Scientist: The target is an SCP2 sterol-binding domain-containing protein from Amphritea sp., with this sequence: MSDTQAMFEEMVGRFSSSAANGLDAVFQYKLDEGDAYFAAISEGDCTLGKGEHDDPSVVLLMDNQTFSEVLSGEANGMQAFMSGKIRAEGDIMLATRLETLFPVG

The starting binder is a nanobody, numbered sequentially along its chain: EVQLVESGGGLVQPGGSLRLSCAASDYNIRFDLVGWYRQAPGKGREFVAAILDTGTTTYADSVKGRFTISRDNSKNTVYLQMNSLRAEDTAVYYCAAVNLRTSSDKYWGQGTQVTVSS

Here is the predicted structure of the unmutated complex.
Amino acid sequence: MSDTQAMFEEMVGRFSSSAANGLDAVFQYKLDEGDAYFAAISEGDCTLGKGEHDDPSVVLLMDNQTFSEVLSGEANGMQAFMSGKIRAEGDIMLATRLETLFPVG
Amino acid sequence: EVQLVESGGGLVQPGGSLRLSCAASDYNIRFDLVGWYRQAPGKGREFVAAILDTGTTTYADSVKGRFTISRDNSKNTVYLQMNSLRAEDTAVYYCAAVNLRTSSDKYWGQGTQVTVSS
């Protein structure tokens, strides 16, 4: 299991089904290095997938360090987005829900 | 056309307070992520605080506990309450808004000067 895959598995393990409240969405992650991953939310569950999803709701682009820092809580995700360290394409409103869907702690 | 107008800047002594306003015209910022940035002379523009449409806030470490961002959607306005001001807070303060339904591009105001000096 790669360090990147382990980080995505940790993120998905934090999933809050109550925060999803009927959400059906696919959050596609593309990091500067390594494989792409996506989190698919449906029917109150979240499934991690490897690669690129055919129809993602939002695509999140960031370097590997930014992802690691946001996951660990060393950087705030909303601040990283406002600073240009995270770019979002598609339904950007969904990206604002990530802190409630996948809380840091 | 989106127009953001900052106001409330001025000269204040160390330890003083100011409240900045960011008002939008011809555009409803109800659903936007709104943030405050500042730029001191000779420095880059740095993040200060942001507020989501849901009311969730975040702050740069340098202002946490001293500054409070808030929004009043009935007035189409976002505020930055700045307390315990210090000389290093001297900067032009800019409001920015992002329409999270359409793009990640920011819309900027023209800025308001805050000067903290004895």

How does it sit?

Colleague: It has no reliably predicted position on the target. All the structures and binding changes here are computed rather than measured.

Scientist: The first mutant combines A50->W and T57->M in the binder's CDR2 with S104->F in CDR3, none of which has a known contact. Is it an upgrade?

Colleague: No, a predicted downgrade. The placement remains uncertain, so contacts can't explain why these larger side chains fare worse.

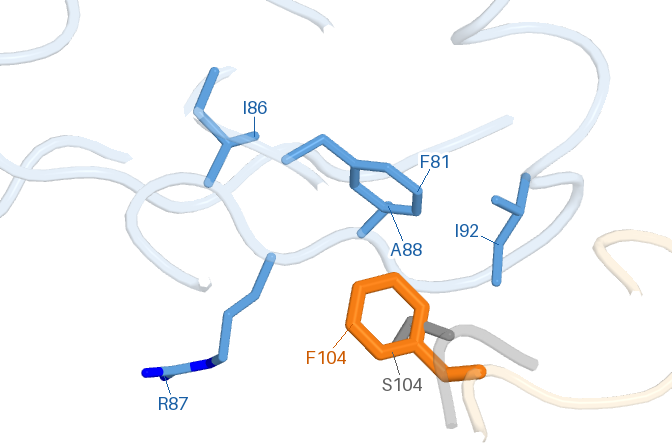
S104->F is shown near target F81, I86, R87, A88 and I92, with the old side chain gray, the new one orange and target residues blue. Dashes in these pictures mark polar contacts in a single prediction; the text counts only contacts that most of the models share.

Scientist: F31->Y adds a hydroxyl to a CDR1 ring with no known partner. Would this mutant lose grip?

Colleague: No, its predicted grip tightens, and it becomes the current lead. The nanobody now has a defined pose, although Y31 makes no consistent target contact, so any help is presumably indirect.

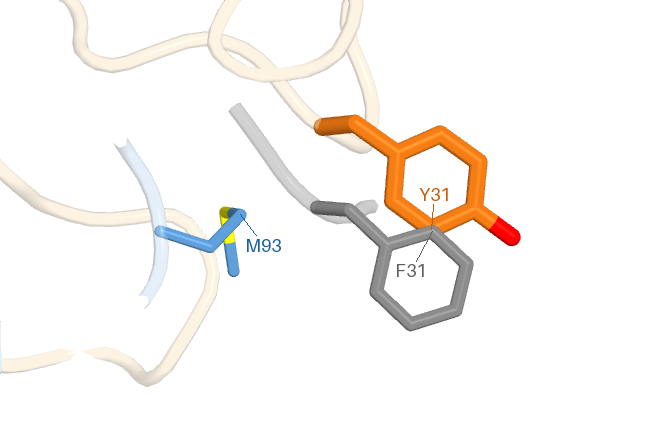
F31->Y is shown near target M93.

Scientist: Next come G35->S, L52->V and S104->G. Binder G35 grazes target M82, L52 rests against M78 and T96, and S104 against F81. Is the combination neutral?

Colleague: No, it's predicted to be detrimental, and the pose becomes uncertain. Shortening two contacting side chains may leave gaps, but no single mutation can be blamed.

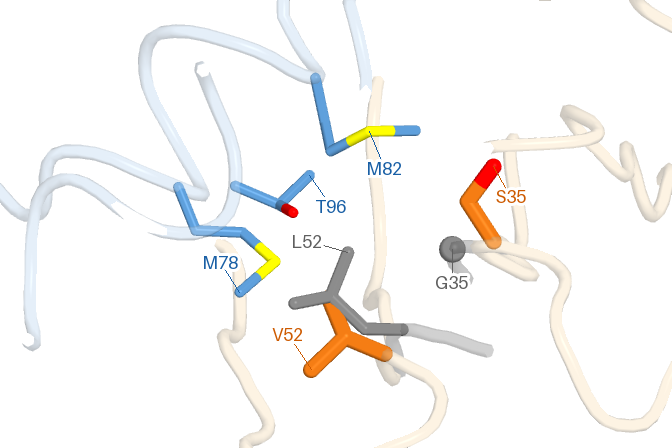
L52->V and G35->S are shown with target M78, M82 and T96.

Scientist: What's the expected outcome of T57->I, where the CDR2 threonine only brushes target M78?

Colleague: Binding is likely impaired relative to the current lead, with no dependable pose. Extra hydrophobic bulk brings no evident reward here, and such a marginal contact doesn't explain the loss.

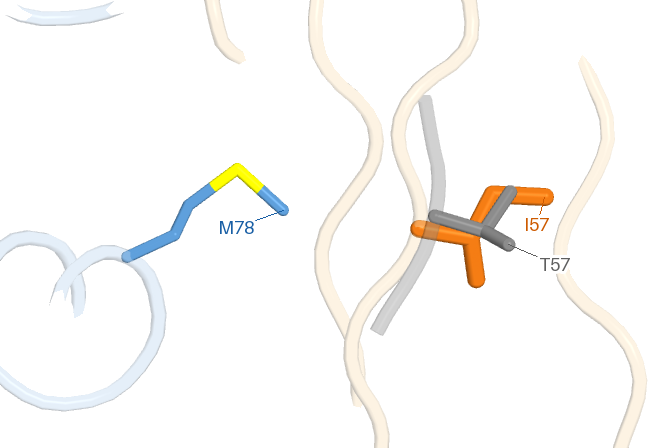
T57->I is shown near target M78.

Scientist: L52->G removes the side chain lying against target M78 and T96. Is that an upgrade?

Colleague: No, a modelled downgrade, without a clear pose. This mutation stands alone, so it suggests that the leucine supplies useful nonpolar contact, though glycine may also loosen the loop.

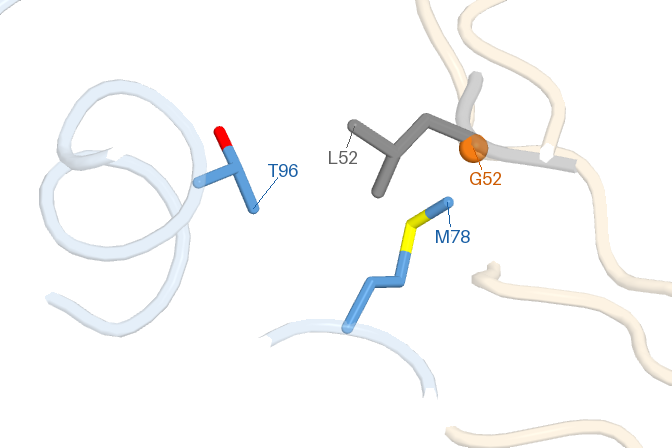
L52->G is overlaid on the earlier design's pose, beside target M78 and T96.

Scientist: Binder L33, in CDR1, nestles against target M78, F81 and M82. Would L33->I weaken the grip?

Colleague: Yes, the predicted grip loosens and the placement turns unreliable. Isoleucine is just as greasy but branches closer to the backbone, so this helical patch may be sensitive to shape.

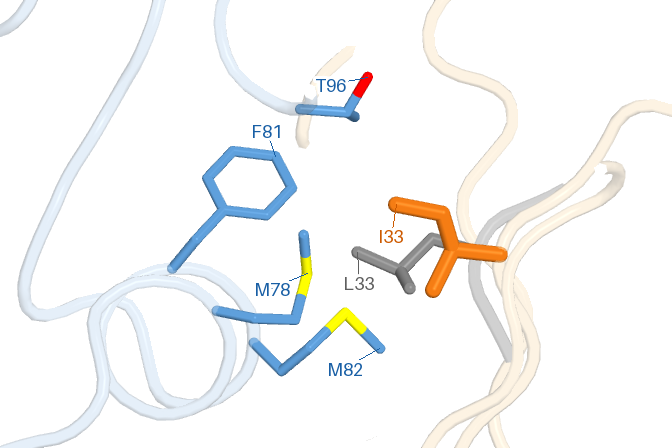
L33->I is shown with target M78, F81, M82 and T96.

Scientist: Take L33->S, L52->Y and L100->I together. L33 covers that same patch, L52 meets target M78 and T96, and L100 in CDR3 meets I92 and M93. Is this neutral?

Colleague: No, it's predicted to be severely detrimental, and no convincing pose remains. One leucine becomes small and polar, another bulky, and the third differently branched, which plausibly disrupts much of the hydrophobic fit at once.

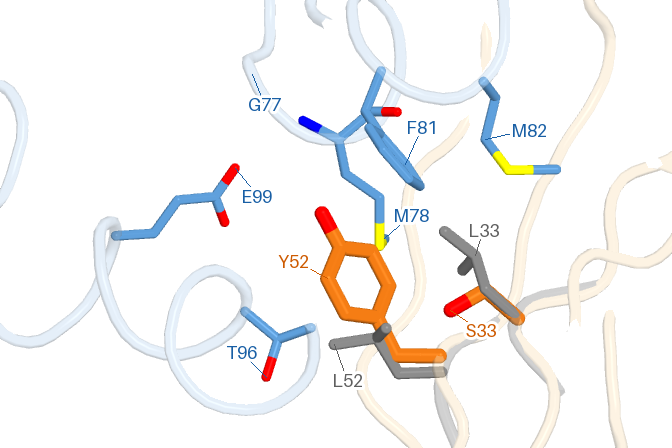
L52->Y and L33->S are overlaid on the earlier pose, near target M78, F81, M82, T96 and E99.

Scientist: What should we expect from A50->K, L100->I and S104->W? Binder A50 lightly touches target M78 and M82, L100 contacts I92 and M93, and S104 contacts F81.

Colleague: Binding is likely to be far weaker than the current lead's, and the pose is unresolved. A charge beside two methionines could be costly, and tryptophan might crowd F81, but their effects can't be separated from L100->I.

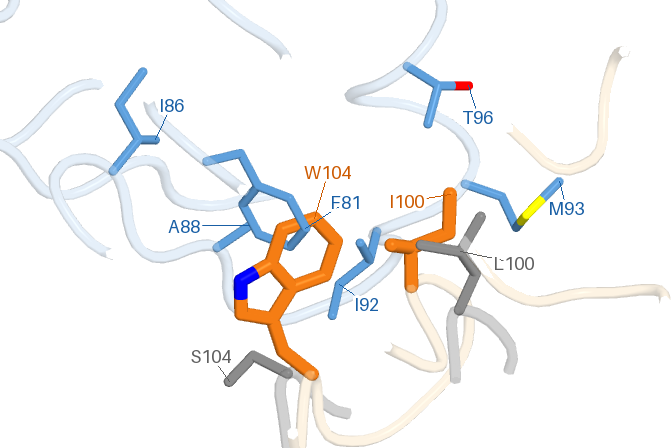
S104->W and L100->I are overlaid on the earlier pose, near target F81, I86, A88, I92 and M93.

Scientist: Now T58->V, T102->Y and K106->P. Binder T58 lies against target M78, T102 has no regular partner, and K106 touches M82 and hydrogen-bonds to its backbone. An upgrade?

Colleague: No, a predicted downgrade, with uncertain placement. Valine lacks threonine's hydroxyl and proline can't donate lysine's hydrogen bond, but which mutation matters is unclear.

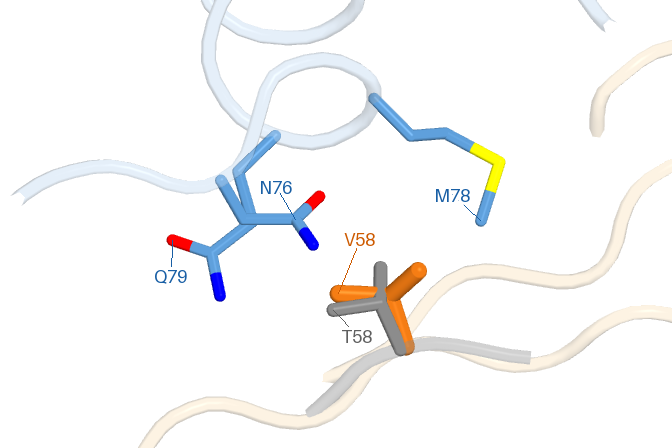
T58->V is overlaid on the earlier pose, beside target N76, M78 and Q79.

Scientist: S104->Q puts a longer polar side chain where serine touches target F81. Would the mutant lose grip?

Colleague: Yes, its computed grip loosens. With no trustworthy pose, there's no telling whether the amide finds a partner in this setting.

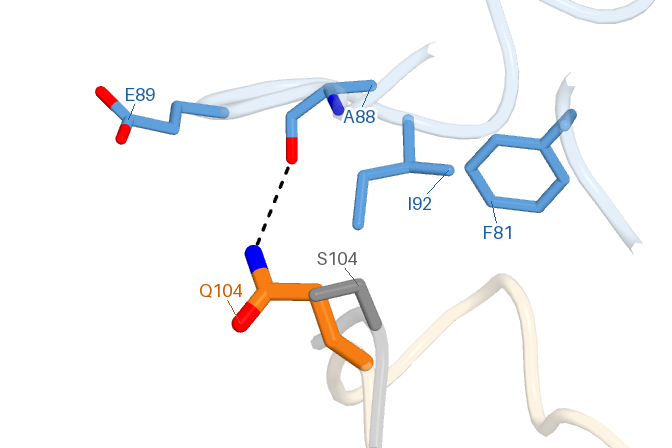
S104->Q is shown near target F81, A88, E89 and I92.

Scientist: Suppose S104->Q comes with D32->Q and T56->Y. Binder S104 touches target F81, D32 in CDR1 has no stable contact, and T56 in CDR2 skims M78. Is that neutral?

Colleague: No, it's predicted to be strongly beneficial, and this becomes the current lead, keeping Y31. Q32 lies against target M93, while Y56 contacts M78 and E99 and hydrogen-bonds to E99. Q104 touches F81 and R87 and hydrogen-bonds to the backbone of F81, I86 and A88. Binder T58 gains contact with N76, while Y37 loses M82 and V98 loses F81 and M82.

Glutamine's amide both donates and accepts hydrogen bonds, which suits exposed backbone. Since it fares worse alone, I infer that it needs one or both companions to settle there.

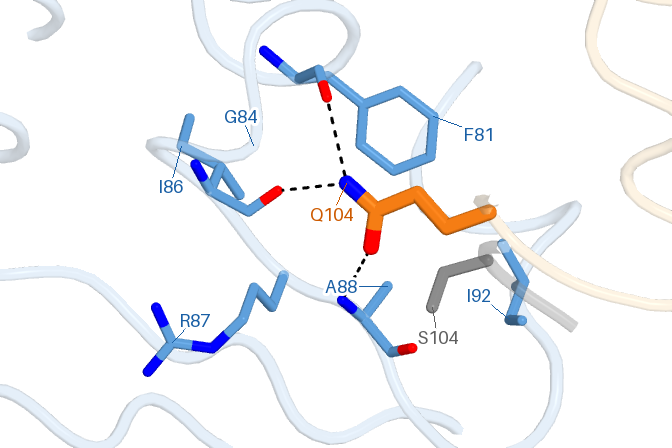
S104->Q is shown with target F81, G84, I86, R87, A88 and I92.

Scientist: What's the outlook for L52->I, T58->H and K106->H? Binder L52 meets target M78 and T96. T58 now touches N76, M78 and Q79, hydrogen-bonding to N76 and Q79, and K106 bonds to M82's backbone.

Colleague: Binding is likely to be heavily impaired, and the pose loses definition. Histidine may be too bulky to reproduce T58's bonds, and isoleucine may fit less well at 52, though neither is isolated.

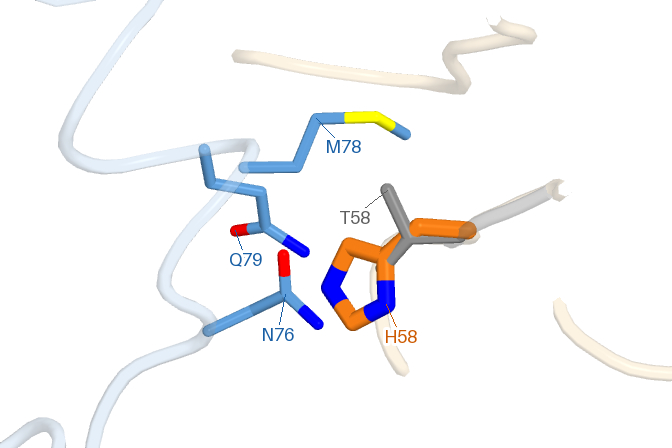
T58->H is overlaid on the earlier pose, beside target N76, M78 and Q79.

Scientist: L33 still sits against target M78, F81 and M82. Is L33->I an upgrade in the current lead?

Colleague: No, again a predicted downgrade. This time the pose holds, I33 reaches the same residues, and binder L100 even gains contact with target I92. The contacts don't explain the loss, but the same result in two backgrounds suggests leucine's shape fits better.

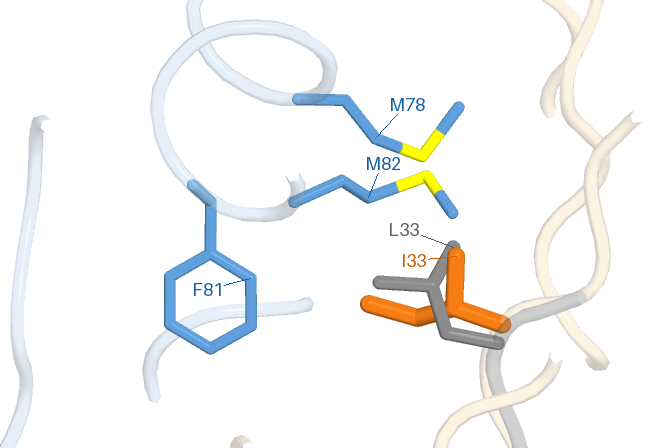
L33->I is shown with target M78, F81 and M82.

Scientist: Consider A50->G, T58->I and L100->Q. Binder A50 grazes target M78 and M82, T58 bonds to N76 and Q79 beside M78, and L100 now rests on F81 and M93. Would the grip suffer?

Colleague: Yes, the modelled grip loosens greatly, leaving no credible pose. The mutant removes a hydrogen-bonding hydroxyl and puts an amide against a greasy surface. Either could hurt, as could losing alanine's methyl.

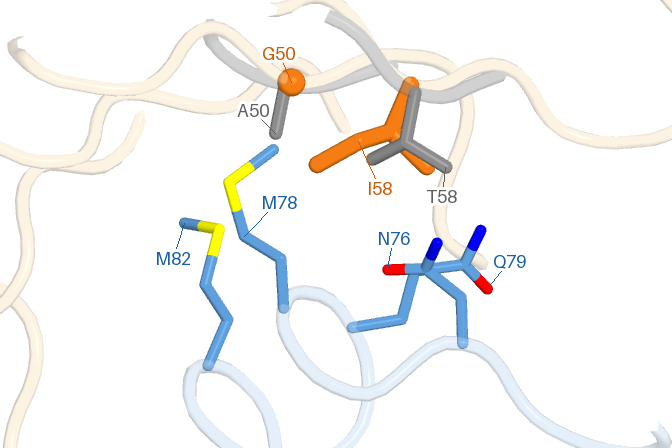
T58->I and A50->G are overlaid on the earlier pose, near target N76, M78, Q79 and M82.

Scientist: Next are N28->S in CDR1, with V98->W and K106->P in CDR3. Neither N28 nor V98 has a persistent target contact, while K106 bonds to the backbone of target M82. Is this neutral?

Colleague: No, it's predicted to be beneficial, and all three carry into the current lead. W98 settles against target M82, and binder Y37, F47 and A50 gain contact with it too. S28 and P106 make no lasting contact, and Y56 no longer lies snugly against E99.

Aromatic rings pair well with methionine, so enclosing M82 may outweigh the lost hydrogen bond, though the credit belongs to the set. Proline at 106, also part of an earlier losing mutant, is evidently tolerated here.

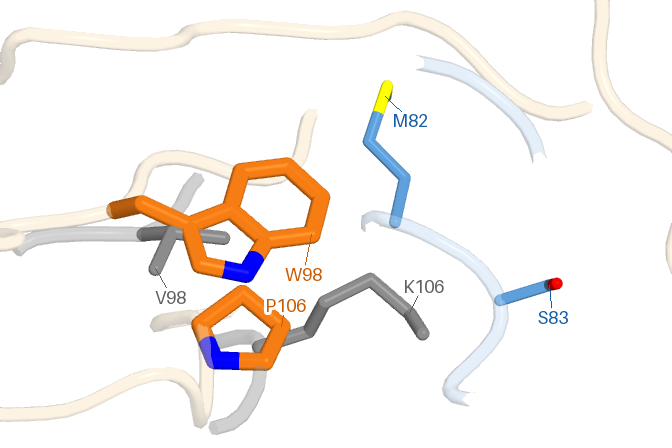
K106->P and V98->W are shown near target M82 and S83.

Scientist: What's expected of T102->I, where the CDR3 threonine has no regular target partner?

Colleague: Binding is likely comparable, so the current lead stays. I102 finds no partner either, which probably explains the indifference, although binder Y56 regains its close contact with target E99.

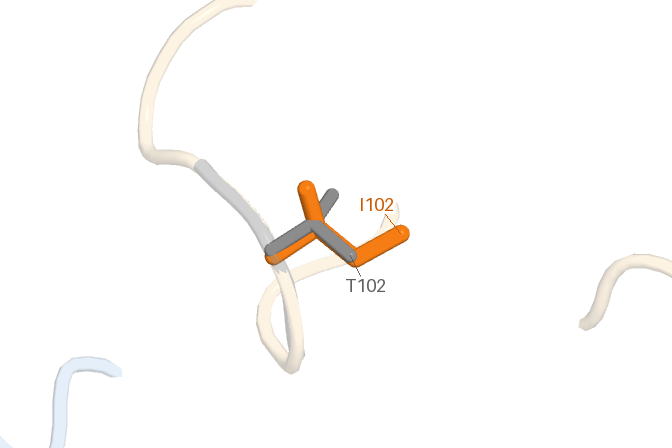
T102->I is shown with no target residue close enough to draw.

Scientist: Which design comes out best overall?

Colleague: The one carrying N28->S, F31->Y, D32->Q, T56->Y, V98->W, S104->Q and K106->P. It has a confidently modelled interface and far better predicted binding than the start.

Its sequence is: EVQLVESGGGLVQPGGSLRLSCAASDYSIRYQLVGWYRQAPGKGREFVAAILDTGYTTYADSVKGRFTISRDNSKNTVYLQMNSLRAEDTAVYYCAAWNLRTSQDPYWGQGTQVTVSS

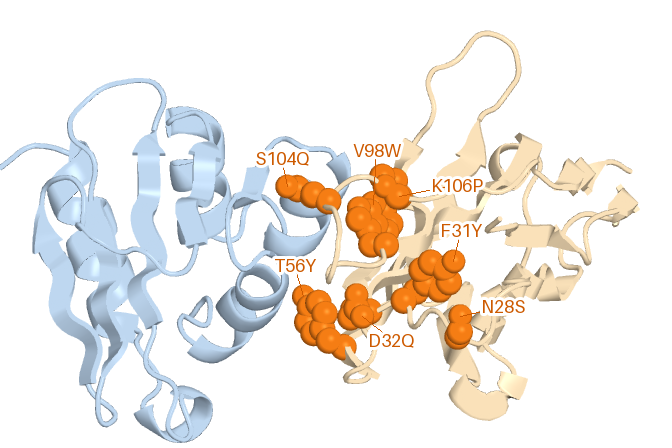
The whole final complex is shown with the target pale blue, the binder pale orange and side chains that differ from the start as orange spheres.

Scientist: So what does this target want from a binder?

Colleague: The predictions favor well-fitted hydrophobic cover for its helical surface. Binder L33 meets target M78, F81 and M82, L52 meets M78 and T96, and L100 meets F81, I92 and M93. Aromatic W98 and framework residues Y37 and F47 gather around M82, together with small A50, while Q32 lies against M93.

Around that core they favor precisely placed polar groups. Binder T58 hydrogen-bonds to target N76 and Q79, and the backbone of Y59 to Q79. Y56 covers M78 and, in this design, bonds to N76. Q104 engages the backbone of F81, I86 and A88, though it appears in a winning mutant only alongside Q32 and Y56. D105 forms a salt bridge with target R87.

They argue against deleting the side chain at binder position 52 or putting isoleucine at 33 or 57. Replacing T58 or L100, or placing a charge at 50, also looks risky, although that evidence comes only from combined mutations. Added hydrophobicity at 102, away from the target, brings no predicted gain.